Redesigning a nanobody against a plasmid stabilization system protein

Our target is a plasmid stabilization system protein from Cytophagia, or possibly one domain of it: MTKRATSSYSSIREYISNRFGETVARAFEQRVVDFLDLLENFPEIGSMEVPEKQIQGFQITKQTRVFYRIKGERIIILVFFDVRQDPKRKPK

Here is the starting nanobody, numbered sequentially rather than by an antibody scheme: EVQLVESGGGLVQTGDSLRLSCAASGSLSSFSMIAWFRQAPGKQRELVARVILGPNIEYADFAKVRFTISRDTAKQTVYLQMSSLRPEDTAVYYCAVWRRSTMYWGQGTQVTVSS

Predicted starting complex, target first:
């Protein structure tokens, strides 16, 4: 994961933990783990968001979307975006 | 370690509706993907519908309007509601689930749609 991806992930997890408790935050963690397992085996599950940059997206929860790029067999996680934290921020 | 049992198949007429069921031996929440596939005689198995990480639902083009995947977490059961059935929907329908890099399959249930 990139620095931006790590930072955004941590911020969202902390928000979830503070607002909804540790059990919900752990469920979010497991969901991200499950997503990465799926993406490695089913790279077609995401949506092409920015075709010219080959940026794809996937809805992890109703509120959180992950953006990433697939280059050959590598998966580069770019950022996590959560509508509850900062709805005006957008991935680039 | 995961057992899936499909039911609800049978012989129906063109235009009929049919609901397939798939009973799972474990918690549905433990699977990161839950899917229905079908295979007609002499053809390759093809995706019908899948649920990916809960809220994400994907349908094959032929299924987008006529079929609905759903779940009952209390009964650990997955459903495929099929409507406006056509003869080309005739196939063995398979339930499948994904967990930790492994796909588990049911034995299938036959759906036959007569004209």
């Amino acid at each position: 994961m990139t620095k931006r991806a790590t930072s955004s992930y941590s911020s969202i997890r902390e928000y979830i933990s503070n607002r909804f408790g540790e059990t919900v935050a752990r469920a979010f963690e497991q969901r991200v783990v499950d997503f990465l397992d799926l993406l490695e085996n089913f790279p077609e599950i995401g949506s092409m968001e920015v075709p010219e940059k080959q940026i794809q997206g996937f809805q992890i929860t109703k509120q959180t979307r992950v953006f990433y790029r697939i280059k050959g067999e590598r998966i580069i996680i770019l950022v996590f975006f959560d509508v509850r934290q900062d709805p005006k921020r957008k991935p680039k | 370690e995961v057992q899936l049992v499909e039911s609800g198949g049978g012989l129906v007429q063109t235009g009929d509706s049919l609901r397939l069921s798939c009973a799972a031996s474990g918690s549905l929440s433990s699977f990161s993907m839950i899917a229905w596939f079908r295979q007609a005689p002499g053809k390759q198995r093809e995706l019908v519908a899948r649920v990916i990480l809960g809220p994400n639902i994907e349908y094959a083009d032929f299924a987008k309007v006529r079929f609905t995947i759903s779940r009952d977490t209390a009964k650990q059961t997955v459903y495929l509601q099929m409507s406006s059935l056509r003869p080309e929907d005739t196939a063995v329908y398979y339930c499948a689930v994904w967990r930790r890099s492994t796909m588990y399959w049911g034995q299938g249930t036959q759906v036959t749609v007569s004209s």

None of these binders has been made or tested, and every structure and binding effect is a computed prediction.

We begin with Arg50 to Gly and Gly54 to Ser, both in the binder's CDR2. This variant is predicted to underperform the starting design. Arg50 forms a salt bridge with the target's Glu44, while Gly54 only grazes the target's Arg31. With both replaced, the model cannot place the binder reliably. Losing the charge pair is a plausible cause, but we cannot separate it from the effect of the serine.

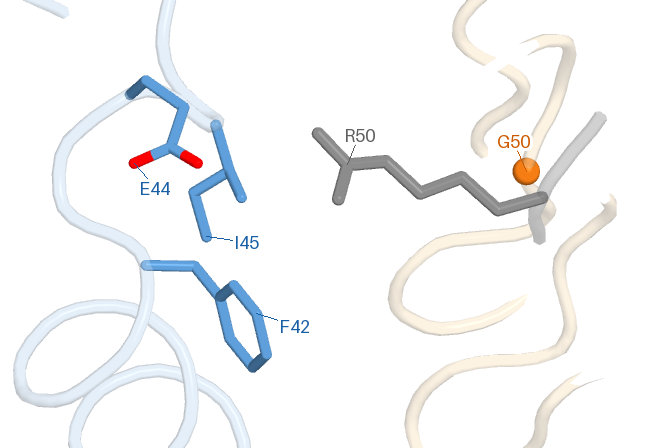
Arg50 to Gly beside the target's Phe42, Glu44 and Ile45, with the old side chain in gray, the new one in orange and target residues in blue. In every panel, a dashed line is a polar contact in that particular model; only those that persist from model to model count as bonds in the text.

Next come Leu53 to Phe and Glu58 to Gln, also in CDR2. Of the two, the starting design and this variant, the better predicted binder is the variant. Leu53 lies against the target's Arg31, Asp34, Phe35, Leu38 and Phe58. Phenylalanine keeps these neighbors, though the backbone hydrogen bond to Arg31 goes, as does the touch of the binder's Ser32 on the target's Asp34. The binder's Glu58 has no steady partner, whereas glutamine hydrogen-bonds to the backbone of the target's Ile45. The ring may fill its largely hydrophobic site better, and the amide can donate a hydrogen bond where a carboxylate cannot. Either could help, and we carry both forward.

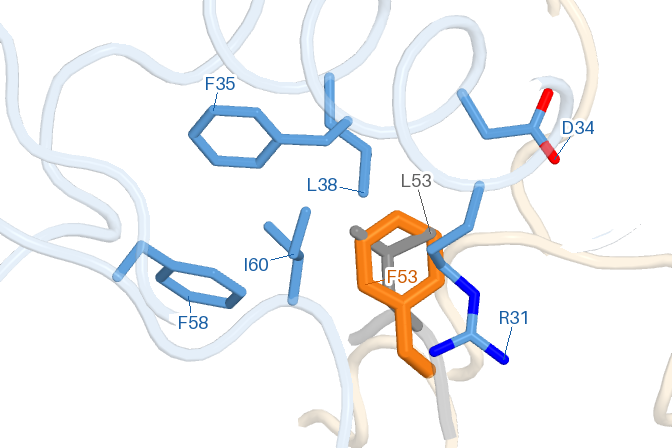
Leu53 to Phe among the target's Arg31, Asp34, Phe35, Leu38, Phe58 and Ile60.

Now take the binder's Phe53 to Tyr and Gln58 to Ile. Relative to the best design so far, predicted affinity falls sharply. Tyrosine keeps the ring's contacts and adds hydrogen bonds to the backbone of the target's Arg31 and Phe35. Isoleucine cannot make glutamine's hydrogen bond and scarcely reaches the target's Ile45. The cost may lie in that lost bond, in burying a hydroxyl among oily side chains, or in both.

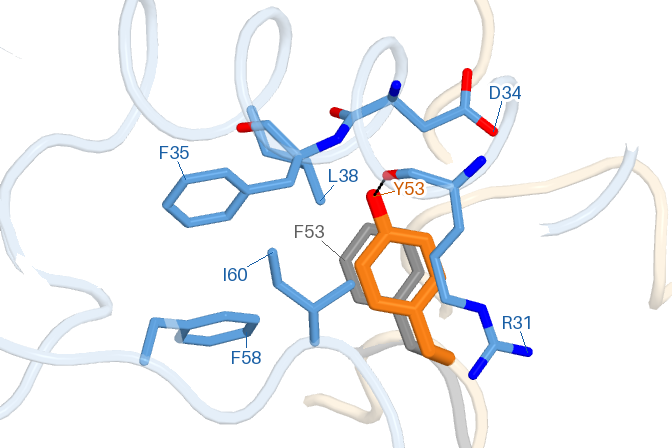
Phe53 to Tyr with the target's Arg31, Phe35, Leu38 and Phe58 around it.

We turn to Met33 to Thr in CDR1, with Asn56 to Ser in CDR2. Applied to the best design so far, the pair is predicted to disfavor binding strongly. Met33 spans the target's Leu38 and Phe42, but threonine reaches only Leu38. Asn56 rests against the target's Phe58 and hydrogen-bonds to the backbone of its Gln59, while serine just brushes Phe58. Both side chains get shorter, so lost reach is a likely explanation, though we cannot divide the blame.

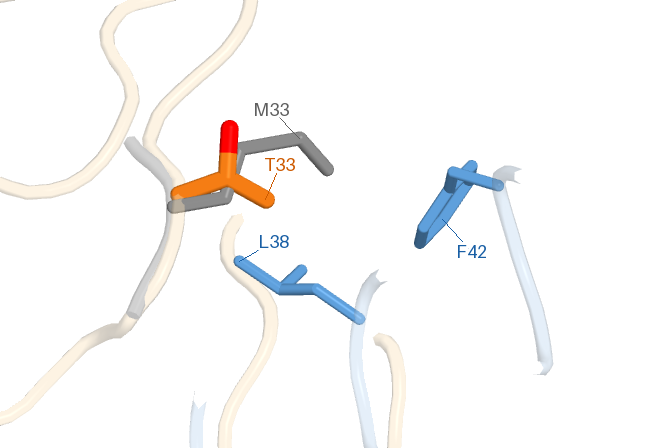
Met33 to Thr next to the target's Leu38 and Phe42.

Consider Ile52 to Lys, in CDR2. This variant is expected to underperform the best design so far by a wide margin. Ile52 nestles against the target's Ile45 and Phe58, and with lysine there the model finds no dependable binding arrangement. Presumably this hydrophobic spot suits a compact, nonpolar side chain and offers a charge nothing in return for shedding its water.

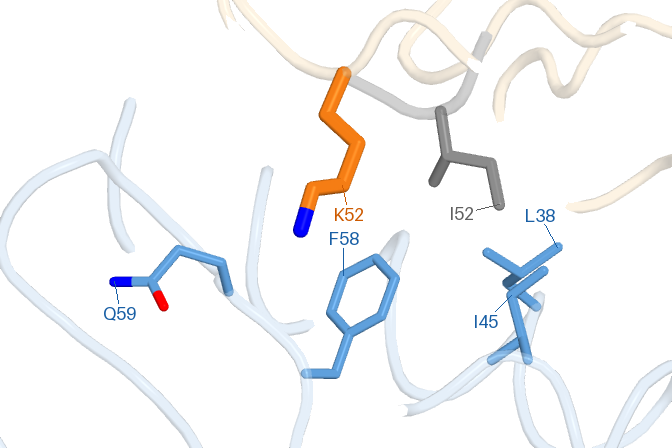
Ile52 to Lys near the target's Leu38, Ile45, Phe58 and Gln59.

In CDR3, we have Trp98 to Tyr. Between this variant and the best design so far, neither is the clearly better predicted binder. Tryptophan hydrogen-bonds to the target's Asp37 and lies across its Leu38, Asn41 and Phe42. Tyrosine covers that same surface and adds hydrogen bonds to Asn41 and the Asp37 backbone, while the binder's Ser32 loses touch with Leu38. An aromatic ring with a hydrogen-bond donor seems sufficient in either form. Tryptophan stays.

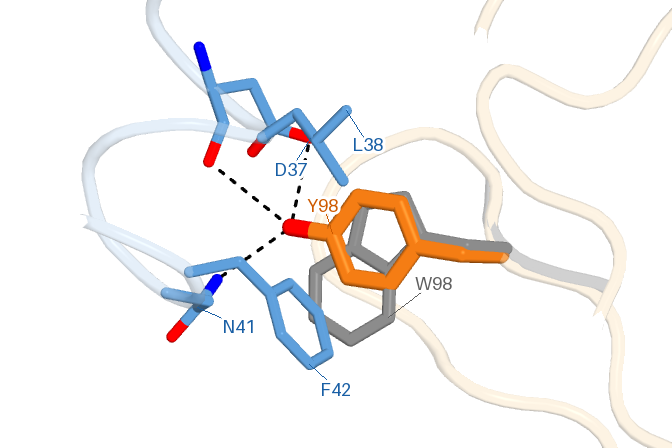
Trp98 to Tyr against the target's Asp37, Leu38, Asn41 and Phe42.

Back in CDR2, the replacement is Pro55 to Ile. Predicted affinity rises greatly over the best design so far. Proline makes no lasting contact, but isoleucine settles against the target's Gln59, Thr61 and Lys62, where a strand runs into a loop. The binder's Phe53 also gains contact with the target's Ile60, although Asn56 gives up its hydrogen bond to the Gln59 backbone. Polar residues have carbon-rich portions too, and isoleucine probably profits from covering them. Removing proline's constraint on the backbone may also help. We carry Ile55 forward.

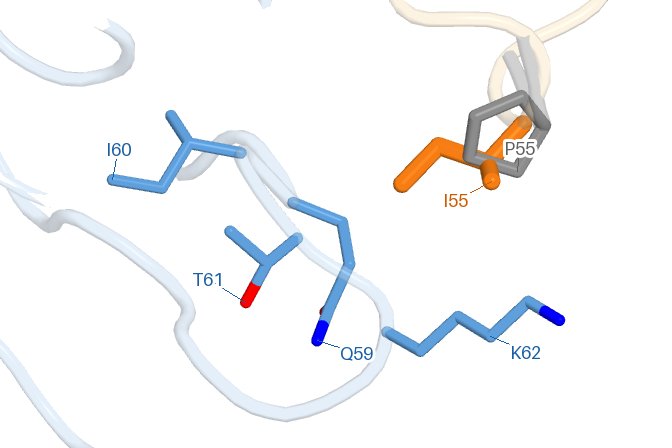
Pro55 to Ile alongside the target's Gln59, Ile60, Thr61 and Lys62.

Next is the binder's Arg50 to Thr. In the model, this replacement strongly disfavors binding. The salt bridge with the target's Glu44 disappears, and the short, neutral threonine finds no stable partner. Because this change comes alone, it supports the idea that the charge pair matters, which also fits the earlier glycine variant.

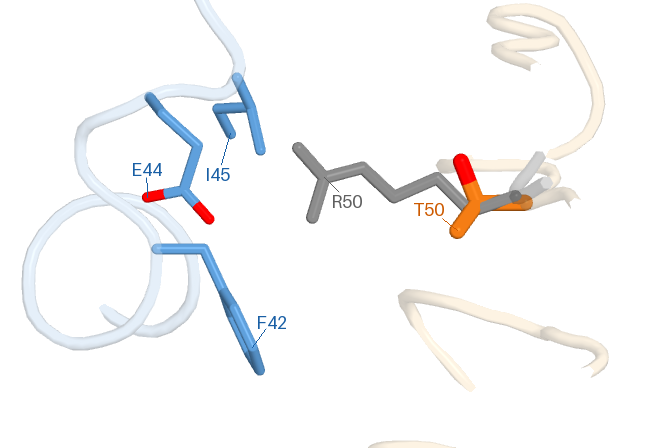
Arg50 to Thr near the target's Phe42, Glu44 and Ile45.

Now the binder's Ile55 to Tyr. This variant is predicted to underperform the best design so far. Tyrosine hydrogen-bonds to the backbone of the target's Gln59, Ile60 and Thr61, but loses isoleucine's close packing with Gln59 and Lys62, keeping it with Thr61. Notice that new hydrogen bonds need not be a gain, since they often just replace bonds to water. Snug nonpolar coverage appears to count for more here.

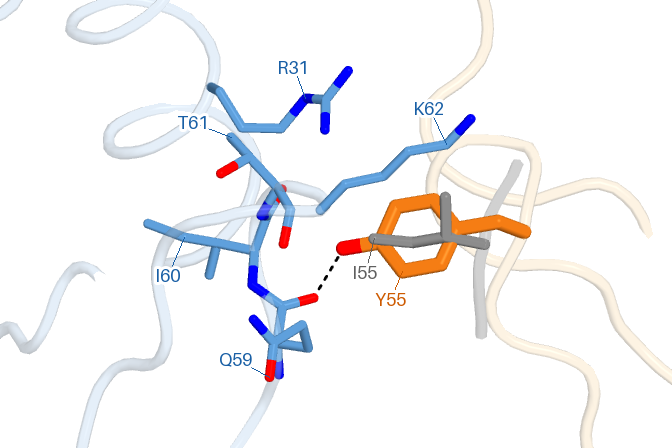
Ile55 to Tyr with the target's Arg31 and its stretch from Gln59 to Lys62.

Let us look at the binder's Ile52 to Trp. Of this variant and the best design so far, the latter is by far the better predicted binder. Tryptophan keeps the contacts with the target's Ile45 and Phe58 and extends to its Leu38 and Phe42, and the binder's Asn56 regains its hydrogen bond to the target's Gln59. But other binder residues pay: Met33 leaves Phe42, Gln58 loses its bond to Ile45, and Trp98 no longer presses against the target's Asp37. The large ring seems to crowd its neighbors. Together with the lysine result, this suggests that both size and nonpolar character matter at position 52.

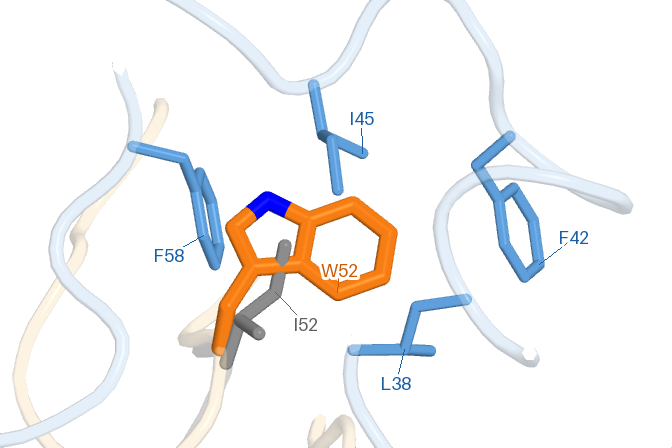
Ile52 to Trp among the target's Leu38, Phe42, Ile45 and Phe58.

We move to Phe53 to Trp with Asn56 to Gln, both in CDR2. Computed affinity falls far below that of the best design so far. Yet tryptophan touches the same target residues as phenylalanine, and glutamine rests on the target's Phe58 just as asparagine does. The contacts do not explain this result. Both side chains grow, so strain is possible, but that is only a guess.

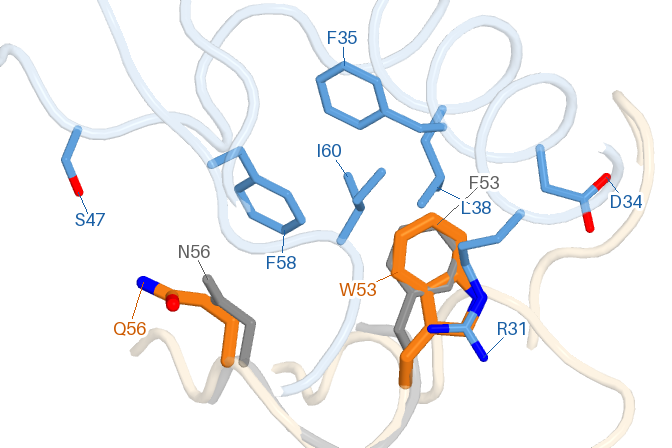
Phe53 to Trp and Asn56 to Gln, with target residues including Arg31, Phe35, Leu38, Phe58 and Ile60.

Here Phe53 to Trp is paired with Ser101 to Lys, in CDR3. Applied to the best design so far, the combination is expected to disfavor binding. Tryptophan again keeps the same partners. Ser101 hydrogen-bonds to the target's Asp37 through both backbone and side chain. Lysine retains the backbone bond and trades the other for a salt bridge with the target's Glu40. Trp53 is common to this variant and the previous one, which makes it a suspect, but we never see it alone.

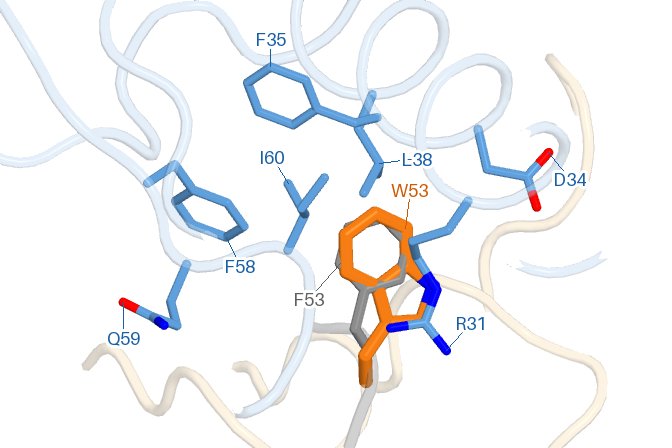
Phe53 to Trp surrounded by the target's Arg31, Asp34, Phe35, Leu38, Phe58 and Ile60.

In CDR1, we take Ser32 to Tyr. This variant is modelled as underperforming the best design so far. Serine touches just the target's Leu38. Tyrosine spreads along that helix to Asp34 and Asp37 and hydrogen-bonds to Asp34, while the binder's Trp98 loses its packing against Asp37. The added bulk may be competing for surface that CDR3 already uses.

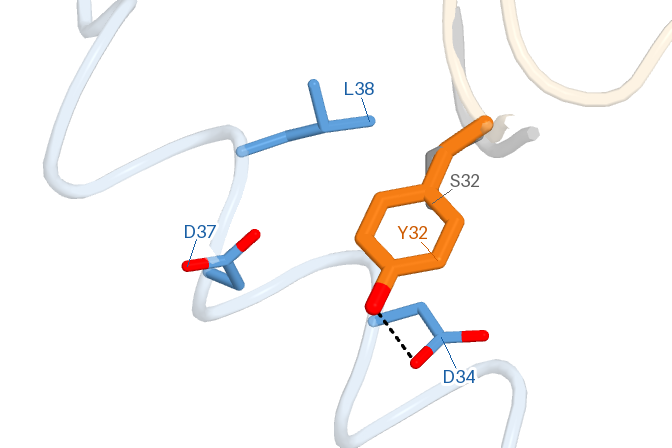
Ser32 to Tyr beside the target's Asp34, Asp37 and Leu38.

Then comes Arg100 to Asn, in CDR3. Neither this variant nor the best design so far emerges as the better predicted binder. Both side chains only skim the target's Asp37. You might expect an arginine near an aspartate to matter, but no salt bridge is modelled, so there is apparently little to lose. We keep Arg100.

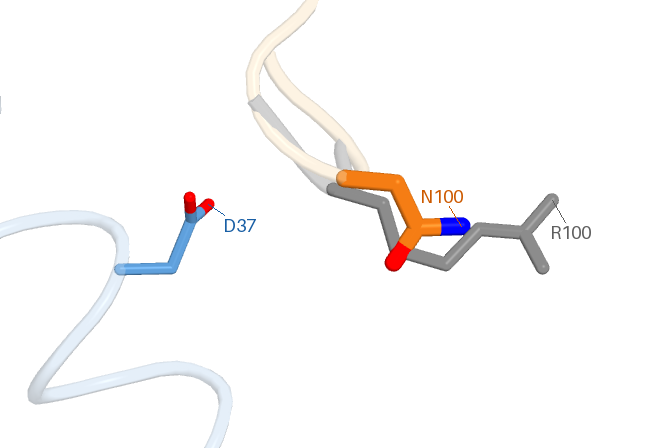
Arg100 to Asn near the target's Asp37.

Now we combine the binder's Ser32 to Asn and Phe53 to Leu. Predicted affinity falls relative to the best design so far. Asparagine keeps the contact with the target's Leu38 and adds its Asp34. Leucine recovers the backbone hydrogen bond to the target's Arg31, but lets go of the target's Asp34 and Phe58. That is consistent with phenylalanine filling the site better, although the asparagine may share responsibility.

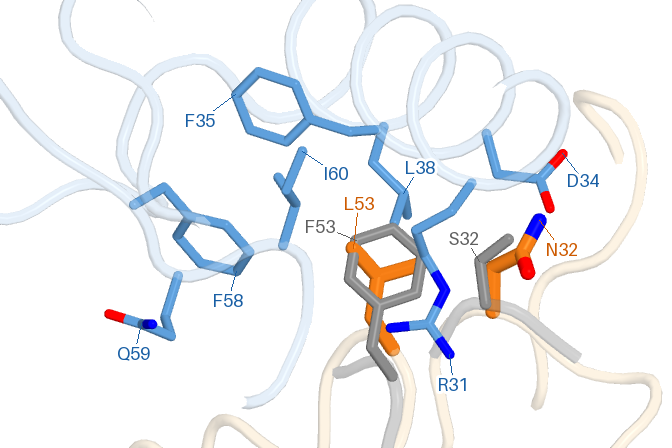
Phe53 to Leu and Ser32 to Asn, with target residues including Arg31, Asp34, Phe35, Leu38 and Phe58.

Consider Met33 to Pro in CDR1, with Gln58 to Tyr in CDR2. These replacements are predicted to disfavor binding heavily. In the best design so far, Met33 lies against the target's Phe42 and Gln58 hydrogen-bonds to the backbone of its Ile45. The variant yields no trustworthy complex, so we have no new contacts to inspect. Proline could distort CDR1, and tyrosine could be a poor fit where the amide sits.

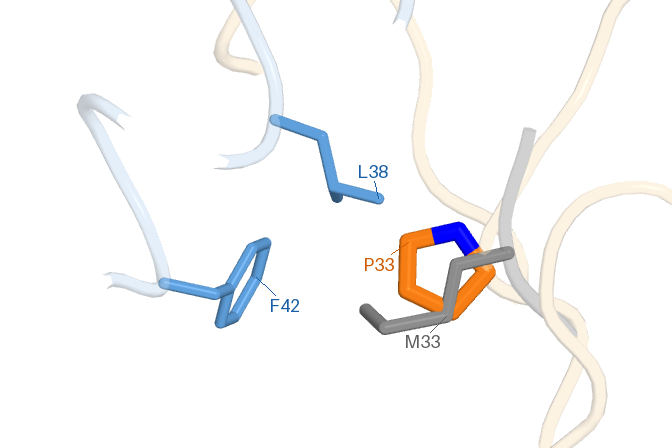
Met33 to Pro by the target's Leu38 and Phe42.

Next we have Asn56 to Tyr, in CDR2. This variant is expected to underperform the best design so far. Tyrosine keeps the contact with the target's Phe58, and it both leans on the target's Gln59 and hydrogen-bonds to that residue's backbone. Meanwhile, the binder's Ile55 loses Gln59 and Thr61, and its Phe53 loses the target's Ile60. The local gain seems to displace more valuable packing next door.

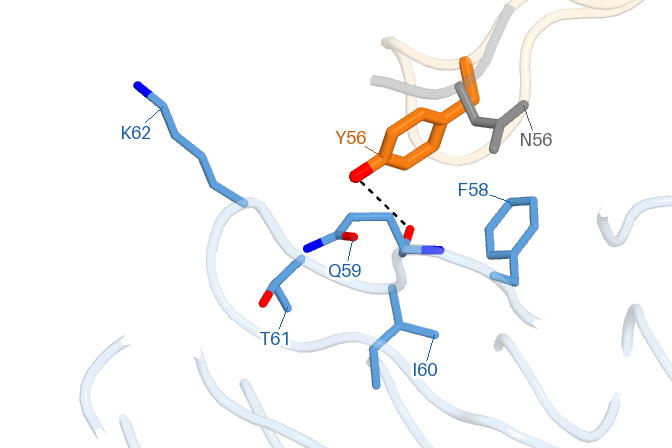
Asn56 to Tyr along the target's stretch from Phe58 to Lys62.

Take Ser32 to Ala in CDR1, with Met103 to Trp in CDR3. Of this variant and the best design so far, neither is predicted to bind appreciably better. Alanine touches the target's Leu38 as serine does, and tryptophan takes over methionine's contact with the target's Phe42. The binder's Met33 gains Leu38, while its Trp98 loses packing against the target's Asp37. Both replacements may be tolerated, or their effects may cancel. Neither is carried forward.

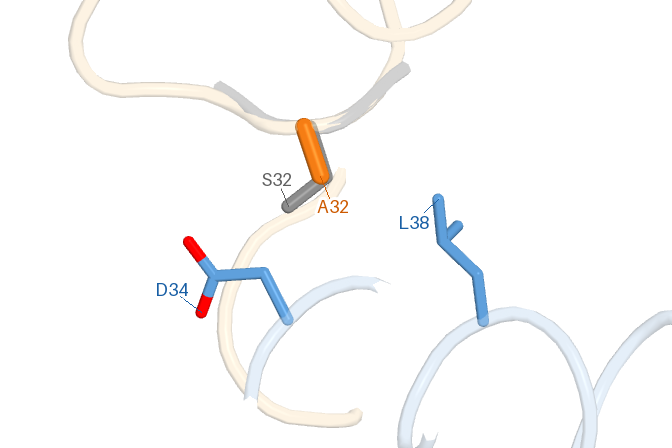
Ser32 to Ala next to the target's Asp34 and Leu38.

The best design overall therefore carries Leu53 to Phe, Pro55 to Ile and Glu58 to Gln, all in CDR2. Its interface is modelled with confidence, and it is predicted to bind far better than the starting nanobody.

Here is its sequence: EVQLVESGGGLVQTGDSLRLSCAASGSLSSFSMIAWFRQAPGKQRELVARVIFGINIQYADFAKVRFTISRDTAKQTVYLQMSSLRPEDTAVYYCAVWRRSTMYWGQGTQVTVSS

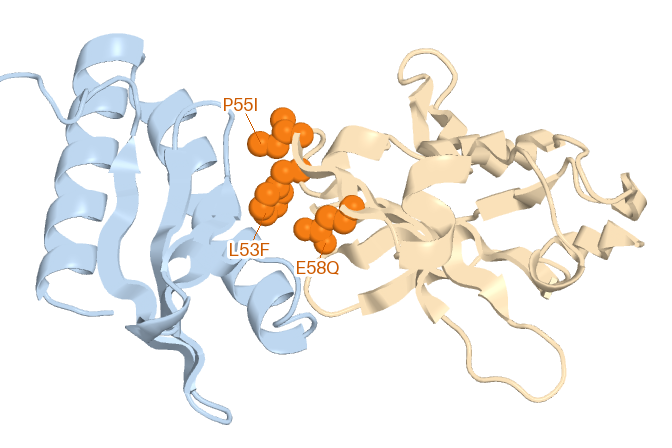
The whole final complex, with the target in pale blue, the binder in pale orange and the side chains that differ from the start as orange spheres.

So what does this target want from a binder? The predictions favor closely fitted hydrophobic side chains in CDR2. That means a compact isoleucine at 52 against the target's Ile45 and Phe58, and another at 55 against its Gln59, Thr61 and Lys62. Phenylalanine is favored at 53, between the target's helix and its Phe58 and Ile60, though that evidence comes from paired replacements.

Around this core, they favor the binder's Arg50 facing the target's Glu44, and an aromatic hydrogen-bond donor, tryptophan or tyrosine, at 98 beside the target's Asp37. Position 32 appears to suit a small residue, and asparagine is preferred to tyrosine at 56. More tentatively, they support keeping the binder's Met33 against the target's Phe42, Gln58 bonded to the Ile45 backbone, and Ser101 bonded to Asp37. Position 100, and perhaps 103, looks more permissive.

The predictions argue against removing the salt bridge at 50, putting a charge at 52, or introducing large rings at 32, 52, 55 or 56. Those rings all make new contacts, yet each gives up existing ones and lowers predicted affinity, so judge a replacement by what it displaces as well as by what it adds.